The starting design is a 67-residue minibinder that lays its third helix across the [ribosomal protein bS18]-alanine N-acetyltransferase of Rheinheimera, with its second helix and loops adding contacts.

Target sequence: MTQQAITLQDIAELHKIELAANPYPWPVSAFTSSFSALYYNFKLTLEQQIVGYVFCKIVADQAELFNICVNPYFQGKGYGKQLLQQLINDLSAKKITELWLEVRASNHIAIGLYESFGFACADIRPNYYTNAQGAEDAHIMCLYLL

Starting design: MRFRYFKSKEDVREGAEFLIAKSKSPAVRAEAREQAARAEASDDDDVLDMVYGTVTIFLVRYGLRNQ

This is the structural model for those sequences.
Amino acid sequence: MTQQAITLQDIAELHKIELAANPYPWPVSAFTSSFSALYYNFKLTLEQQIVGYVFCKIVADQAELFNICVNPYFQGKGYGKQLLQQLINDLSAKKITELWLEVRASNHIAIGLYESFGFACADIRPNYYTNAQGAEDAHIMCLYLL
Amino acid sequence: MRFRYFKSKEDVREGAEFLIAKSKSPAVRAEAREQAARAEASDDDDVLDMVYGTVTIFLVRYGLRNQ
């Protein structure tokens, strides 16, 4: 298992994974707009295959996780936990003190994962996400990294 | 200040203006300006959702640290 920085050349492959893995996938424009100097983006690879990836931005002493995704071929093997643990270790080494994220209220698997790492809900944005079935809340969660 | 959870470019502008005026972090103020500029430059709903989320997180953090 190898950790590597994401480059613009990866976006086409990441977008294919995103479409297959996420019911609310990022468009290519979200990927291409996530490469400013403040971004910390990485992928995990196994035998030249992308297992999963993280898009994160660091501002001052805080970070925001924008996207975390496991390639469907590799799902159900604990790689989501591995991606998140790697991000937390890297942010701690950078002396970042807070990791923030937003998650759809219906995404119980992701919320369960975040809670298992010690994330707590800091706020709720009512009806923030729109889908075919109507609107749903966004949970804003924070992990303090000490 | 009134911040709405139904997203608009006006909400981003208002939230960013608040952060620019009140945040003690030059990095947060600079990023608030950048996010406001991204919102004005884009009609892509997914990009706008990222902007709205970031500005909201900054405002939530501000409220927790500056009561």
């Amino acid at each position: 298992m190898t950790q590597q920085a994401i480059t613009l050349q990866d976006i086409a492959e990441l977008h294919k994974i995103e479409l297959a893995a996420n019911p609310y996938p990022w468009p290519v424009s979200a990927f291409t707009s996530s490469f400013s100097a403040l971004y910390y983006n990485f992928k995990l690879t196994l035998e030249q295959q992308i297992v999963g990836y993280v898009f994160c931005k660091i501002v001052a002493d805080q970070a925001e996780l924008f996207n975390i995704c496991v390639n469907p071929y590799f799902q159900g093997k604990g790689y989501g936990k591995q991606l998140l643990q790697q991000l937390i270790n890297d942010l701690s080494a950078k002396k970042i003190t807070e990791l923030w994220l937003e998650v759809r209220a219906s995404n119980h698997i992701a919320i369960g994962l975040y809670e298992s790492f010690g994330f707590a809900c800091a706020d709720i944005r009512p009806n923030y996400y729109t889908n075919a079935q109507g609107a749903e809340d966004a949970h804003i969660m924070c992990l303090y990294l000490l | 200040m009134r911040f709405r959870y139904f997203k608009s470019k006006e909400d981003v502008r208002e939230g960013a203006e608040f952060l620019i005026a009140k945040s003690k972090s030059p990095a947060v103020r600079a990023e608030a300006r950048e996010q406001a500029a991204r919102a004005e430059a884009s009609d892509d709903d997914d990009v706008l959702d990222m902007v709205y989320g970031t500005v909201t997180i900054f405002l939530v953090r501000y409220g927790l640290r500056n009561q």

The binder's M50 sits against target W26, A30 and F66, while its I57 and V60 rest on target W100. Salt bridges join binder E31 to target K57, and binder R61 and R65 to target E98. All structures and shifts in binding described here are computed, not measured.

Does V47E+F58L make the binder stick better? No, predicted binding is far worse. In helix 3, V47 grazes target S29 and S33, and F58 leans on target V59 and Q62. The variant adds a charge and removes a ring, but it cannot be placed reliably on the target, and neither change can be singled out.

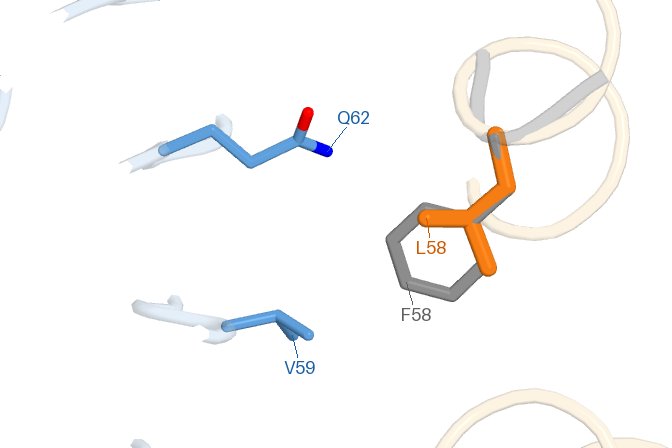
F58L beside target V59 and Q62, with the old side chain gray, the new one orange and target residues blue. Only one of the repeated predictions is pictured each time, with dashes for its possible hydrogen bonds; the discussion ignores those that don't recur across predictions.

True or false: G63K would cost the binder some binding. False; it is predicted to gain. Neither residue makes a steady target contact from this helix 3 position, and binder Y5 leaves target R125, so the contacts do not explain the gain. This variant becomes the current lead.

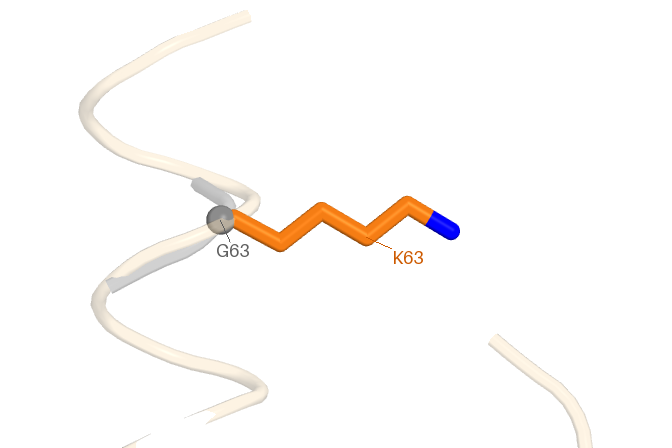
G63K, with no target residue near enough to draw.

Would T54I+L64V be a gain or a loss? A predicted gain, and both changes are carried forward. In helix 3, T54's hydrogen bond to target E64 gives way to I54 packing against target F66, plausibly a good hydrophobic match. Binder position 64 trades a light touch on target W100 for one on A122. The binder also shifts: its R2 gains a backbone hydrogen bond to target T130 and its F3 meets target Y24 and P25, while its R38 and D44 lose hydrogen bonds to target S33 and S29. Neither change earns the credit alone.

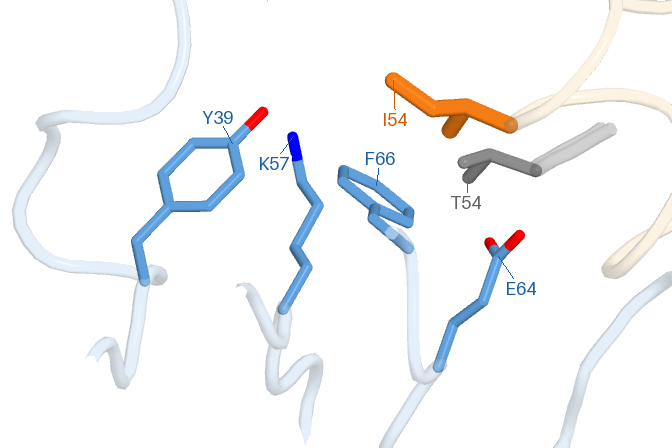
T54I among target Y39, K57, E64 and F66.

With A27Q+Y52F, would the binder hold on more firmly? No, less firmly, by prediction. Position 27 in helix 2 still meets target A60, and position 52 in helix 3 still meets target Y128. The added bulk or the missing hydroxyl may matter, but these contacts show no cause.

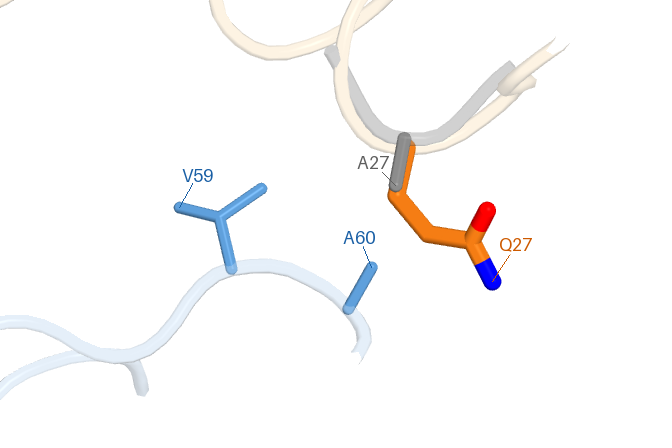
A27Q near target V59 and A60.

If E31Q+M50Q were made, would binding suffer? Yes, modelled binding suffers badly, and no dependable pose emerges. E31 in helix 2 pairs with target K57, and M50 in helix 3 lies against target A30 and F66. Glutamine removes the charge from one and makes the other polar, so either could be responsible.

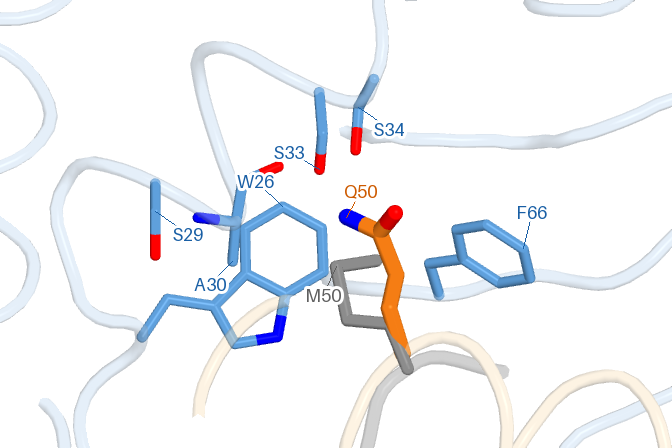
M50Q, overlaid on the earlier design's pose, with target W26, S29, A30, S33, S34 and F66.

True or false: G53K+K63R would boost affinity. False; predicted affinity falls steeply. In the current lead, K63 now forms a salt bridge with target D123, which arginine preserves. G53 in helix 3 skims target E64, E102 and Y128, whereas lysine presses against E102. Binder R2 and F3 lose contacts, suggesting that the added bulk displaces the binder.

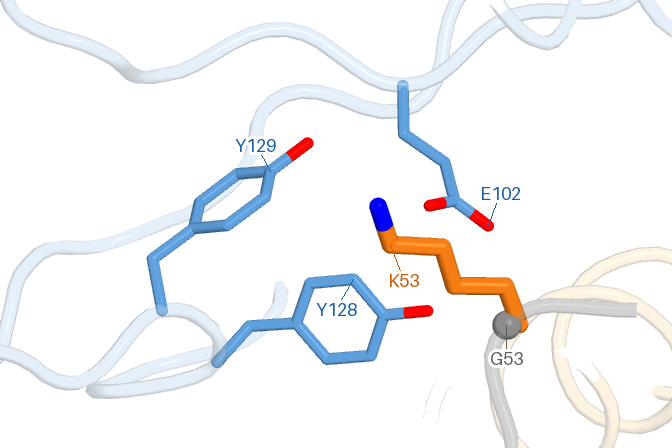
G53K with target E102, Y128 and Y129.

Does G53K+I57R improve the binder's grip? No, computed binding is much worse. K53 now meets target F66. I57, in helix 3, lies against target E64, W100, E102 and I140; arginine forms salt bridges with both glutamates but gives up W100 and I140. Binder R2 and F3 again lose contacts. The new charge pairs apparently cannot repay lost hydrophobic packing, crowding or both.

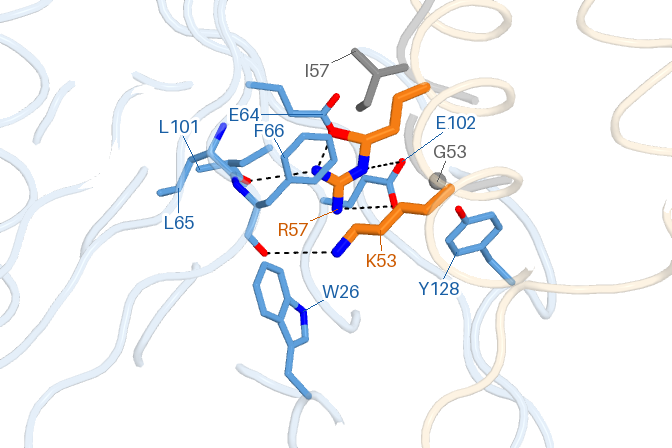
G53K+I57R amid target W26, E64, L65, F66, L101, E102 and Y128.

True or false: M1I+D46F would sacrifice some binding. True, a loss is predicted. In the N-terminal loop, M1 brushes target P27, whereas I1 settles on target Y24. In helix 3, D46's hydrogen bond to target S29 is replaced by F46 resting on target P27. Binder F3 leaves target Y24 and P25, so the new side chains may compete with it for this patch.

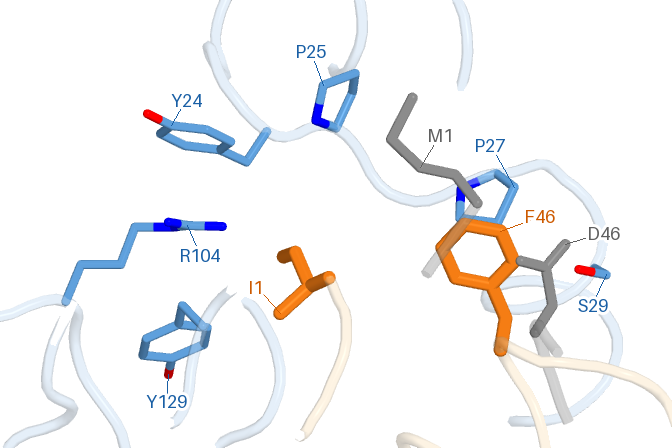
M1I+D46F with target Y24, P25, P27, S29, R104 and Y129.

Is V60I a gain or a loss for binding? A large predicted loss. V60 in helix 3 fits against target W100, D123 and I140, and isoleucine keeps all three while adding R125. The contacts do not account for the drop, though the site may be too snug for another carbon.

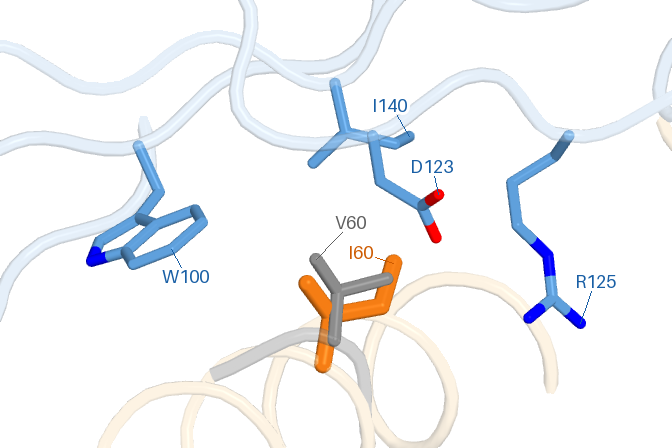
V60I against target W100, D123, R125 and I140.

Would the binder hold the target more firmly with E31Y+R61N? No, its expected hold is far weaker, and its placement becomes uncertain. E31 pairs with target K57, while R61 in helix 3 pairs with target E98, hydrogen-bonds to Q62 and lies on W100. Removing both charges probably costs both salt bridges, though their shares cannot be separated.

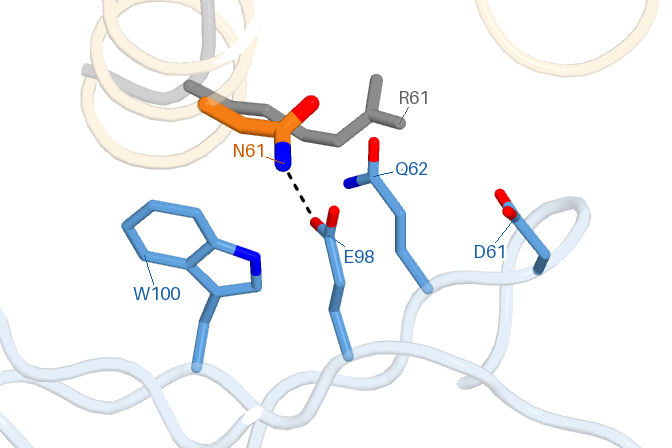
R61N beside target D61, Q62, E98 and W100.

Would binding suffer under F3Y? Yes, predicted binding suffers. From the N-terminal loop, F3 nestles against target Y24 and P25 while its backbone hydrogen-bonds to target T130. Tyrosine makes only glancing contacts, suggesting that its hydroxyl keeps both ring and backbone from seating.

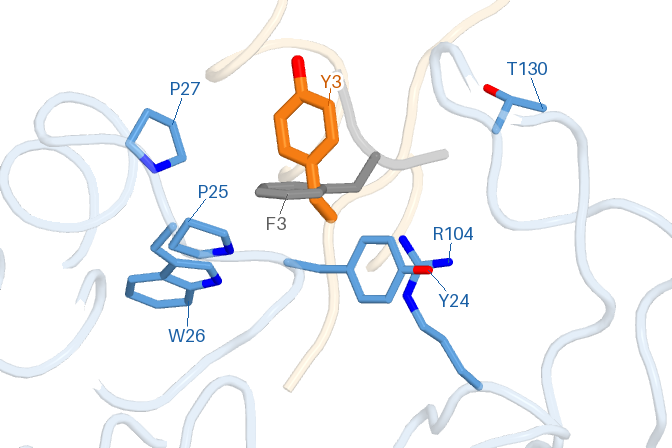
F3Y with target Y24, P25, W26, P27, R104 and T130.

True or false: K63A would raise affinity. False; computed affinity goes down. Alanine loses the salt bridge to target D123, and binder F3 slips off target Y24 and P25. A positive charge seems useful near this aspartate.

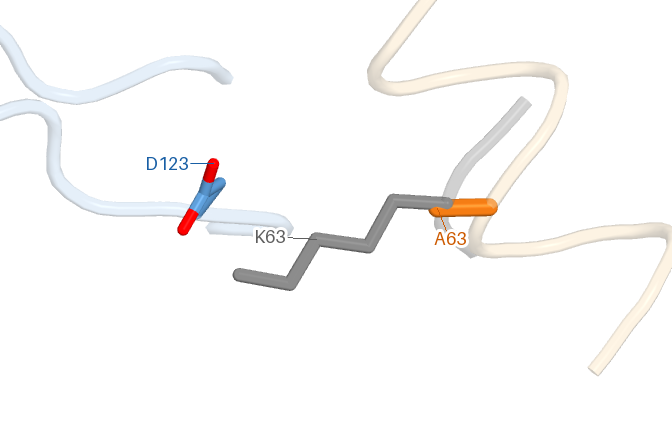
K63A near target D123.

Does R38M help the binder stick? No, predicted binding stays roughly where it was, and the change is not kept. R38 in helix 2 only brushes target S33 in the current lead, and methionine makes no lasting contact, so little seems to be at stake.

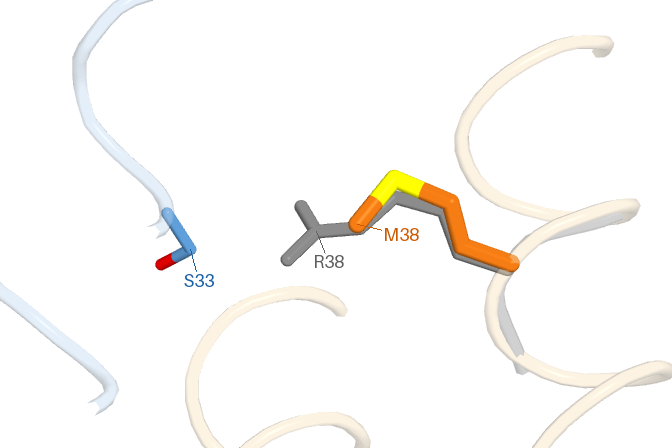
R38M near target S33.

True or false: Y5R+V47E would weaken binding. False; modelled binding improves, and this variant becomes the current lead. R5 keeps the loop's backbone hydrogen bond with target Y128 and adds packing along target Y128, Y129, T130 and A135. Binder R38 regains its hydrogen bond to target S33. Neither V47 nor E47 makes steady contact, so R5 is the likelier contributor, although it is not tested alone.

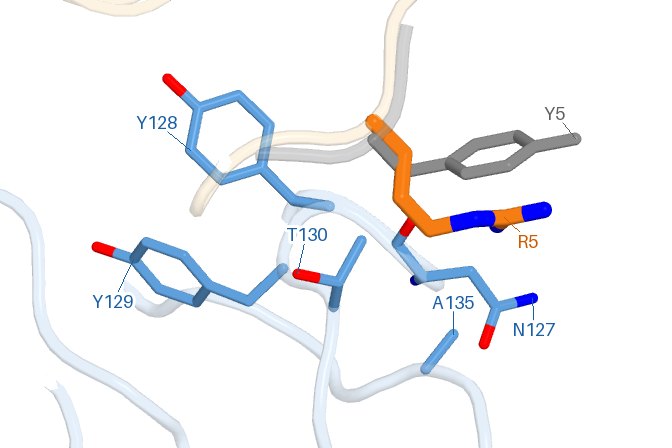
Y5R alongside target N127, Y128, Y129, T130 and A135.

Would D46H+M50L bring a gain or a loss? A loss, as computed. H46 keeps the contact with target P27. Leucine retains M50's contacts with target W26 and A30 but misses F66, and binder R2 and F3 lose contacts. Methionine's longer reach may matter, though histidine could share the blame.

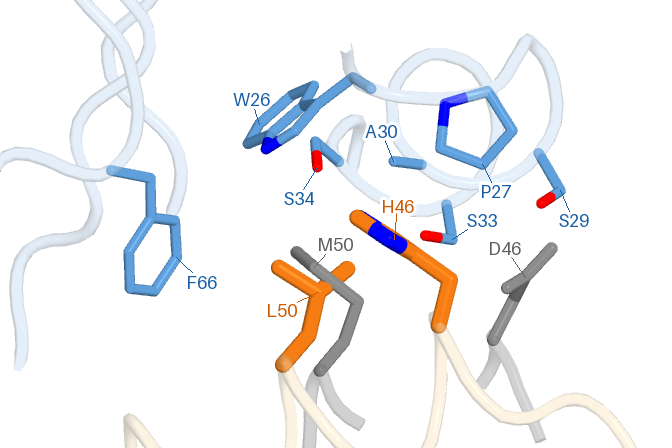
D46H+M50L with target W26, P27, S29, A30, S33, S34 and F66.

Given E31Y+Y52T, would the binder hold on more tightly? No, far less tightly in the prediction, which finds no trustworthy pose. The changes remove the charge that pairs with target K57 and the ring that rests on target Y128. Every variant replacing E31 fares badly, which implicates its salt bridge, but each also carries a second change.

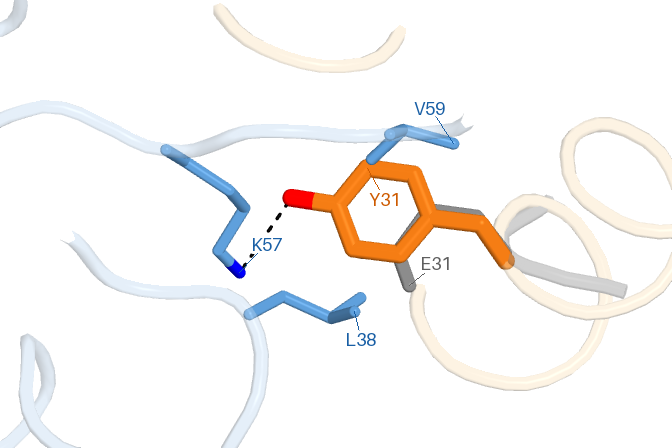
E31Y near target L38, K57 and V59.

If V60I were made in the current lead, now carrying R5 and E47, would binding suffer? Yes, it is expected to suffer. Isoleucine keeps target D123 and I140 and reaches R125, but this time loses W100. Losses in two backgrounds suggest that valine's smaller size suits the site.

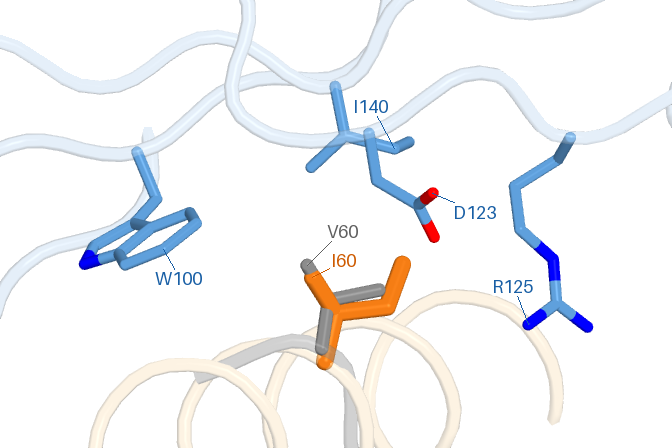
V60I among target W100, D123, R125 and I140.

True or false: D46I+F58L would increase affinity. False; predicted affinity stays about level, and the current lead stands. I46 still meets target P27, while L58 lets go of target V59. That contact appears dispensable here, unless I46 compensates. V47E and F58L, so damaging together in the starting design, have now each appeared without a net loss, suggesting that their effects depend on the surrounding sequence.

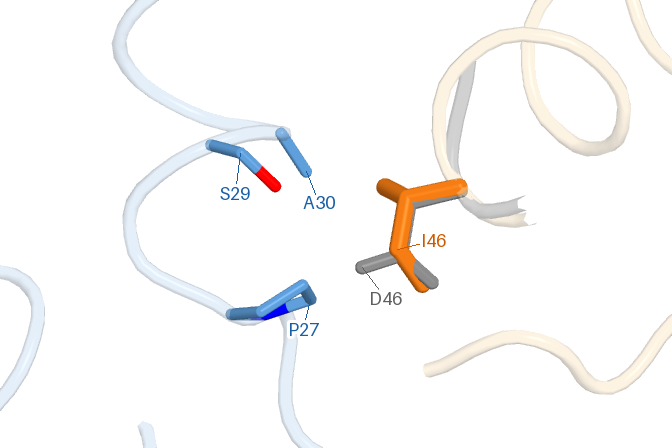
D46I beside target P27, S29 and A30.

The best design overall carries Y5R+V47E+T54I+G63K+L64V and is predicted to bind far better than the start, with a confidently modelled interface.

Final design: MRFRRFKSKEDVREGAEFLIAKSKSPAVRAEAREQAARAEASDDDDELDMVYGIVTIFLVRYKVRNQ

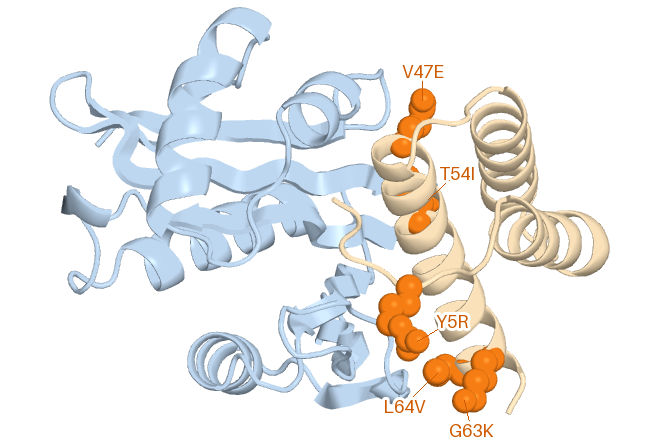
The final complex, with the target pale blue, the binder pale orange and side chains that differ from the start as orange spheres.

Against this target, the predictions favor a closely fitted hydrophobic face on helix 3: M50 and I54 against target F66, and I57 and V60 against target W100 and I140. They favor complementary charges around that face, with binder E31, K63 and R65 facing target K57, D123 and E98 respectively, and binder R61 hydrogen-bonding to target Q62. They also favor a seated N-terminal loop, with F3 on target Y24 and P25, and R5 along target Y128 to T130. Binder positions 38, 46 and 58 can tolerate some substitutions.

The clearest things to avoid, each isolated by a single change, are tyrosine at binder position 3, isoleucine at 60 and alanine at 63. Paired changes argue more tentatively against neutralizing E31, replacing M50 with a shorter or polar side chain, and putting long, positive side chains at 53 and 57, even where new salt bridges form.